# Mutating an antibody Fv against the pyocin activator protein PrtN

Our target was the pyocin activator protein PrtN from Xanthomonadales, possibly a single domain of it, with this sequence: MGSKSLEQRLLDSLLSNWGYVMGSAGLRQALGFSSQAALRVAIATRRVPFQVFPIEGRKGPFALTHDVADWLASRGAPPEDEKLPPRRNRARQKST

The starting Fv, numbered sequentially along each chain (H: for heavy, L: for light, no prefix for the target), was: VH: EVQLQESGPSLVKPSQTLSLTCSVTGDSVGRAYWSWIRKFPGNKLEYMGYIDYSGSTYYHPSLKSRISITRDTSKNQYYLQLNSVTTEDTATYYCASGESRVWGAGTTVTVSS VL: DIVLTQSPATLSVTPGDSVSLSCRASQSISSSLHWYQQKSHESPRLLIKYAAISMSGIPSRFSGSGSGTDFTLSINSVETEDFGMYFCQQTYYDPSTFGGGTKLEIK

Every structure and outcome here came from a model's predictions, and none from an experiment.

## 1. H:R31L/L:Y92N

Our first mutant, H:R31L/L:Y92N, was predicted to diminish binding sharply relative to the starting design, which remained the reference. H:R31, in CDR-H1, had made no consistent contact with the target. L:Y92, in CDR-L3, was closely engaged: it lay against the target's K4 and Q8 and formed backbone hydrogen bonds with S5.

The model could not place the mutant with confidence, so we had no new contacts to inspect. Asparagine offers far less surface than tyrosine, which made the lost ring a plausible cause, but we could not separate it from the heavy-chain mutation.

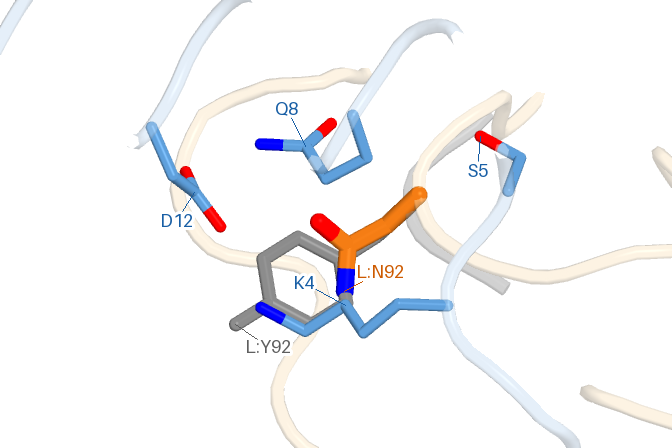
L:Y92N near the target's K4, S5, Q8 and D12, with the old side chain in gray, the new one in orange and target residues in blue. Here and below, any dashes link polar atoms that lie close in one sampled model; only those that persist from model to model count as bonds in the text.

## 2. L:Y92H/L:D94R

The pair L:Y92H/L:D94R scored below the reference and was set aside. In the reference, L:D94 shared a main-chain hydrogen bond with the target's S3 and rested against S5. Together with L:Y92, it held CDR-L3 alongside the target's N-terminal segment.

No reliable pose emerged for the mutant. Histidine kept a ring at L:92, though a smaller and more polar one, while arginine brought a long, positive side chain near the target's K4. Either could have unsettled the pairing of the two backbones.

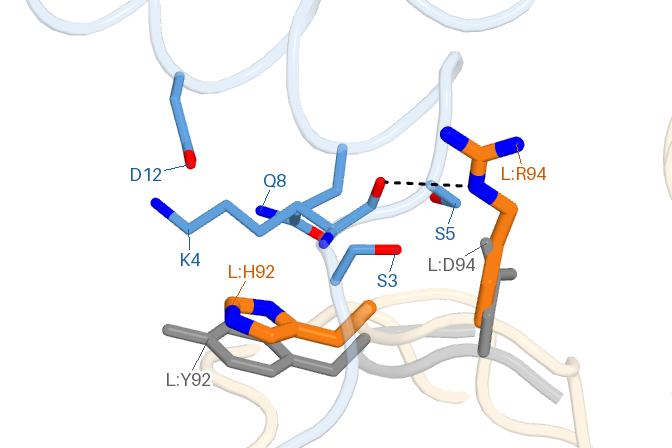
L:Y92H/L:D94R with the target's S3, K4, S5, Q8 and D12.

## 3. L:K49D

With L:K49D alone, the Fv was far less likely to bind, by the model, and we kept the reference. Although L:K49 was a framework residue, it formed salt bridges with D67 and D70 on a target helix.

The mutant had no dependable placement, but the chemistry suggested a simple reading. Aspartate would remove those salt bridges and turn a negative charge toward an already acidic patch. Notice that a position outside the CDRs could matter this much.

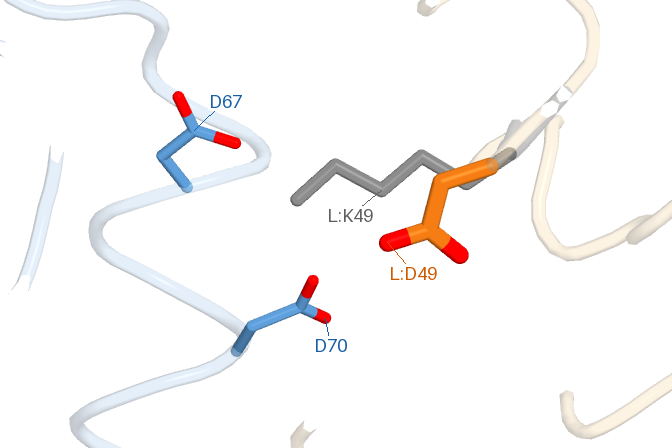
L:K49D with the target's D67 and D70, the mutant laid onto the reference's pose.

## 4. L:Y92T/L:Y93H

Next came L:Y92T/L:Y93H, which was expected to be a weaker binder than the reference and was dropped. L:Y93 had lain along the target's first residues, M1 through K4, while its neighbor L:Y92 covered K4 and Q8.

The model left the mutant's position uncertain. Both replacements were smaller than tyrosine, so CDR-L3 probably offered less surface to the N-terminal segment. How much each mutation contributed remained open.

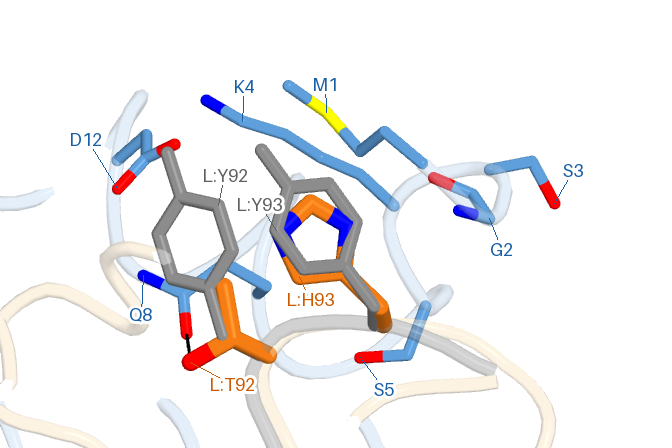
L:Y92T/L:Y93H beside the target's M1 through S5, Q8 and D12.

## 5. L:Y92F

L:Y92F left predicted binding essentially unchanged, so the reference stood. Phenylalanine still lay against the target's K4 and Q8 and kept the backbone-to-backbone hydrogen bond with S5, although the additional hydrogen bond to S5 disappeared.

This mutation removed only the tyrosine hydroxyl, which thus appeared dispensable. A large, mostly nonpolar ring may have been what counted. That would also fit the asparagine, histidine and threonine mutants, though each of those carried a second mutation.

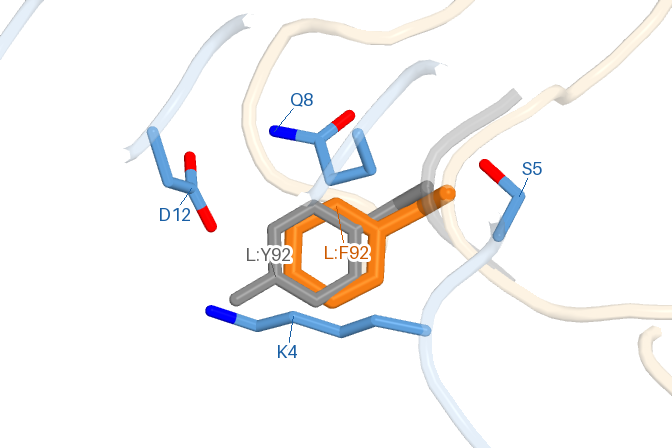
L:Y92F with the target's K4, S5, Q8 and D12.

## 6. L:Y50E/L:T91E

The model scored L:Y50E/L:T91E far below the reference, and neither mutation was kept. L:Y50, in CDR-L2, had hydrogen-bonded to the target's E7 and D70 and nestled against its L11 and H66. L:T91, in CDR-L3, had made a backbone hydrogen bond with S5.

The mutant could not be docked convincingly. Glutamate at L:50 would trade a hydrogen-bond-donating ring for a carboxylate near acidic side chains, so repulsion was a reasonable inference. The glutamate at L:91 may have added to the damage.

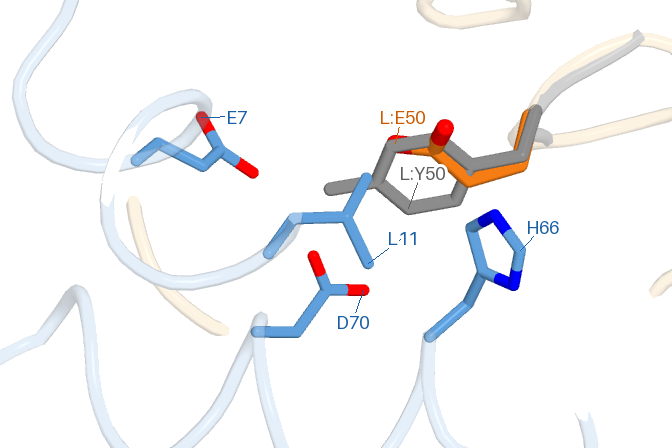
L:Y50E with the target's E7, L11, H66 and D70, the mutant superimposed on the reference's pose.

## 7. H:Y53T/L:S32Y

H:Y53T/L:S32Y was expected to be a much weaker binder, leaving the reference in place. H:Y53, in CDR-H2, had leaned on the target's R75, and L:S32, in CDR-L1, had hydrogen-bonded to Q8.

We had no trustworthy structure of this complex. One mutation shrank a side chain and the other greatly enlarged one. Tyrosine may have been too bulky for the space where serine met Q8, but this mutant alone could not tell us which mutation was responsible.

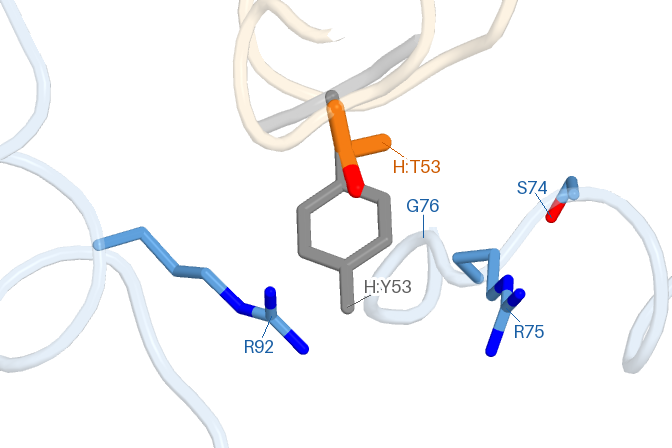
H:Y53T with the target's S74, R75, G76 and R92, the mutant laid onto the reference's pose.

## 8. L:Q27S

L:Q27S scored about level with the reference and was not adopted. The glutamine, in CDR-L1, had rested on the target's M1, which the shorter serine only grazed.

The pose also shifted. H:A32 came into contact with S74, while H:Y53 lost R75 and L:Y92 lost a hydrogen bond to S5. These changes had little net effect, suggesting that the contact with M1 contributed little.

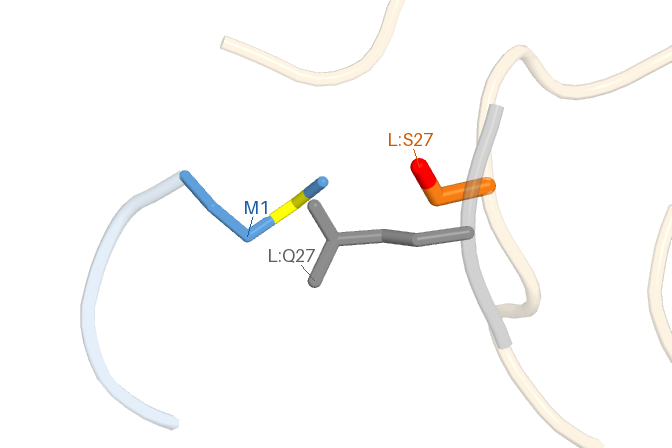
L:Q27S next to the target's M1.

## 9. H:R31D/H:Y53D

By the model, H:R31D/H:Y53D was about as likely to bind as the reference, which we retained. H:D31 just brushed the target's R75, where the original arginine had no lasting contact. H:D53 only skimmed R75 and G76, giving up the tyrosine's closer fit.

A salt bridge to R75 did appear, but it came from the unmutated H:D27. Meanwhile, L:Y50 lost its hydrogen bond to D70, and L:Y92 lost one to S5. Gains and losses may have cancelled; placing acids near an arginine did not guarantee that they would pair with it.

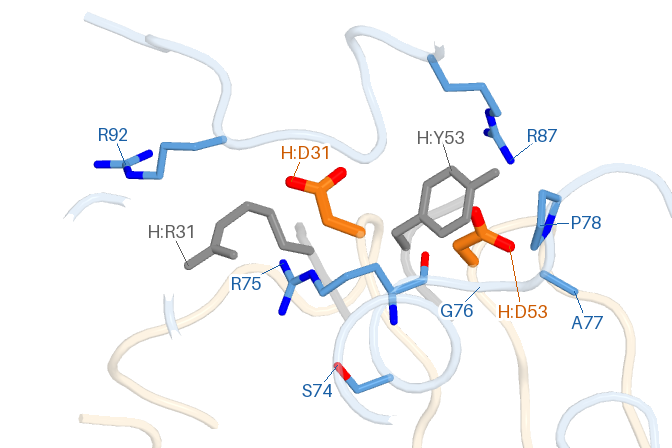
H:R31D/H:Y53D with the target's S74 through P78, R87 and R92.

## 10. L:S32K

On its own, L:S32K was predicted to diminish binding greatly, and it was discarded. The serine's hydrogen bond had been with Q8, on the target's N-terminal helix, and the model found no convincing arrangement for the lysine mutant.

This time the loss belonged to L:32 alone. Lysine might have been too long for the site, or its charge unwelcome near the target's R9. Crowding would also account for the earlier tyrosine mutant.

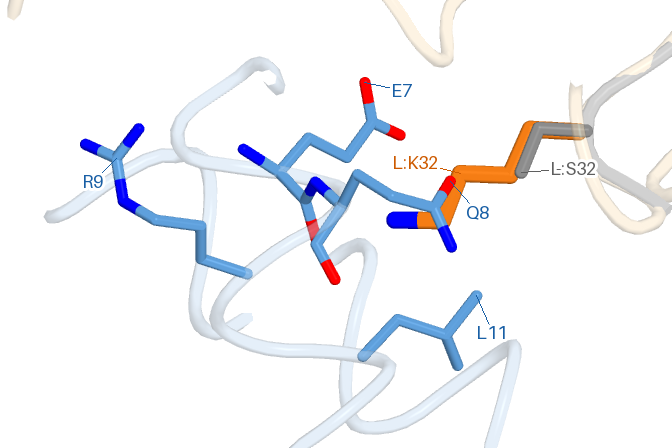
L:S32K with the target's E7, Q8, R9 and L11, the mutant overlaid on the reference's pose.

## 11. L:S32D/L:D94N

L:S32D/L:D94N fell far below the reference in predicted binding and went no further. The original residues had contacted the target's Q8 and its S3 and S5, respectively; the mutant's contacts could not be read with confidence.

Aspartate is only modestly larger than serine, so bulk alone seemed an incomplete explanation. A need for a small, neutral hydrogen-bonding group at L:32 would fit tyrosine, lysine and aspartate alike. The charge lost at L:94 could also have mattered.

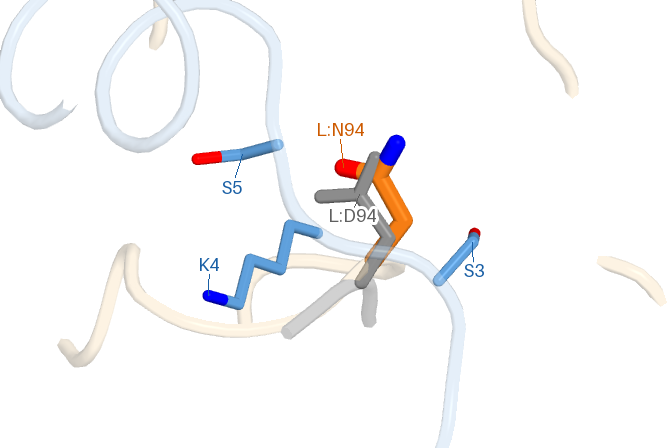
L:D94N with the target's S3, K4 and S5.

## 12. H:Y33R

H:Y33R was predicted to boost binding and became the new reference. The tyrosine, in CDR-H1, had simply rested against the target's A73 and S74. Arginine kept the contact with S74, added a main-chain hydrogen bond to it, and reached E7 to form a salt bridge.

The pose shifted as well, giving H:R31 a backbone hydrogen bond to R75 and costing L:Y50 its hydrogen bond to D70. The gain plausibly came from a long, positive side chain linking two of the target's helices.

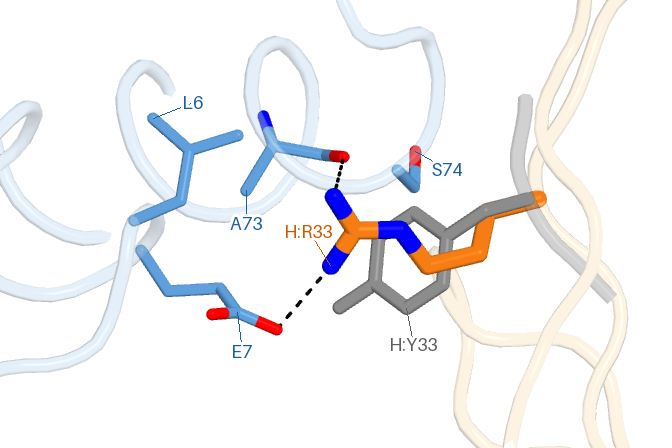
H:Y33R with the target's L6, E7, A73 and S74, the previous binder laid onto the new pose.

## 13. H:Y53T

Added to H:Y33R, H:Y53T was expected to make a stronger binder, and this mutant took over as the reference. In the shifted pose, H:Y53 had been lying against the target's G76 and A77. Threonine sat against R75 instead, and L:Y50 regained its hydrogen bond to D70.

The compact side chain may have let the Fv settle more comfortably. Recall that this same mutation was part of the poorly scoring seventh mutant. Suspicion there now fell more heavily on L:S32Y, although the two backgrounds also differed at H:33.

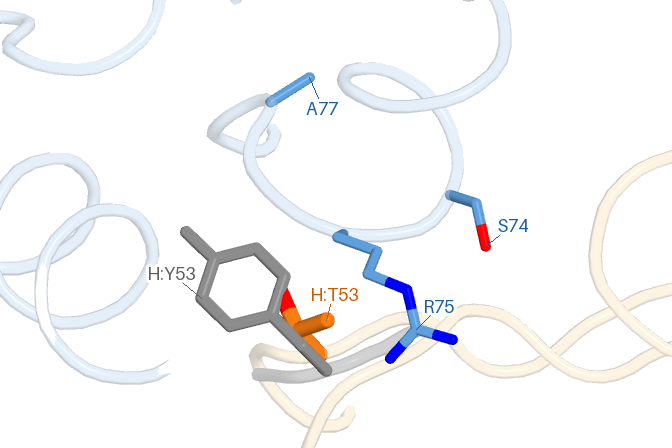
H:Y53T with the target's S74, R75 and A77, the previous binder laid onto the new pose.

## 14. H:E99L/L:Y50H

H:E99L/L:Y50H scored above the reference and replaced it, carrying the two earlier heavy-chain mutations forward. H:E99, in CDR-H3, had no stable target contact, whereas leucine fitted against D70, A73 and S74. At L:50, histidine gave up the tyrosine's contact with the target's L11, but stayed against its H66 and D70 and kept the hydrogen bond to D70.

Leucine probably helped by adding nonpolar contact and removing a negative charge near D70, though neither mutation was tested alone. The pair came out ahead even though L:D94 now sat close to the similarly charged E7.

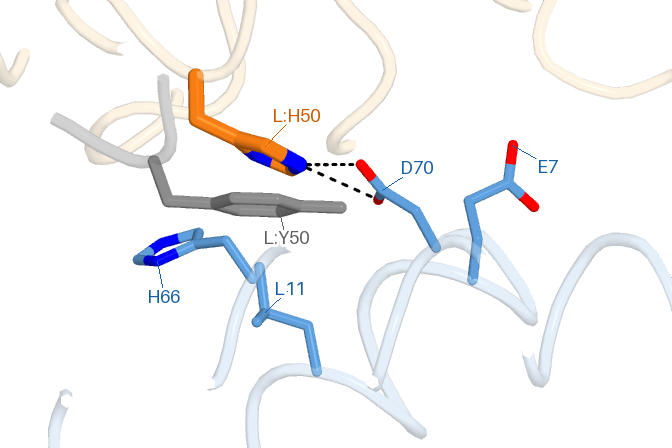
L:Y50H with the target's E7, L11, H66 and D70.

## 15. L:Q27V

L:Q27V made no appreciable difference to predicted binding, so the reference kept its glutamine. That side chain had touched the target's M1, while valine made no persistent contact. As with serine earlier, weakening this contact seemed to cost little.

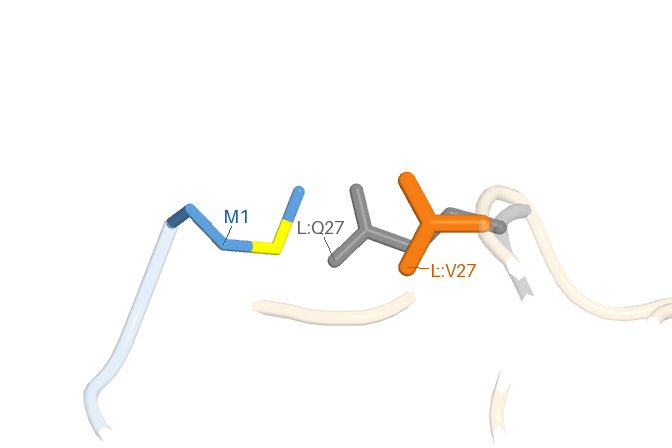
L:Q27V and the target's M1.

## What the predictions favored

The best design overall was H:Y33R/H:Y53T/H:E99L/L:Y50H. It scored far above the starting Fv and had a confidently modelled interface.

Its sequence was: VH: EVQLQESGPSLVKPSQTLSLTCSVTGDSVGRARWSWIRKFPGNKLEYMGYIDTSGSTYYHPSLKSRISITRDTSKNQYYLQLNSVTTEDTATYYCASGLSRVWGAGTTVTVSS VL: DIVLTQSPATLSVTPGDSVSLSCRASQSISSSLHWYQQKSHESPRLLIKHAAISMSGIPSRFSGSGSGTDFTLSINSVETEDFGMYFCQQTYYDPSTFGGGTKLEIK

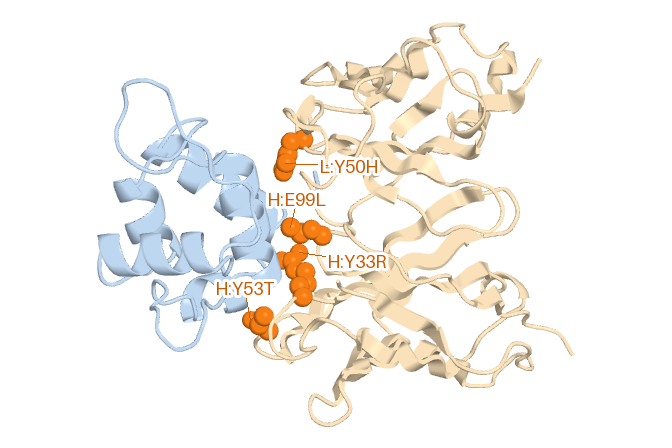
The whole final complex, with the target in pale blue, the binder in pale orange and the side chains that differ from the start as orange spheres.

Above all, the predictions favored positive charge facing the target's acidic residues: L:K49 for D67 and D70, H:R101 for D70, and H:R33 for E7. Along the helix bearing D70, they favored nonpolar leucine at H:99 together with a hydrogen-bonding ring at L:50. Near R75, a compact threonine at H:53 was preferred once H:R33 was present, and H:D27 supplied a salt bridge.

At the target's N-terminal end, the model favored keeping CDR-L3's backbone hydrogen bonds to S3 and S5, a tyrosine or phenylalanine at L:92, and a small, neutral serine at L:32 facing Q8. L:27 tolerated both replacements tried.

The clearest things to avoid, by these predictions, were an acid at L:49 and lysine at L:32. With less certainty, because the mutations came in pairs, the model also disfavored acids at L:50 and L:91, tyrosine or aspartate at L:32, smaller polar residues at L:92 and L:93, and replacing L:D94.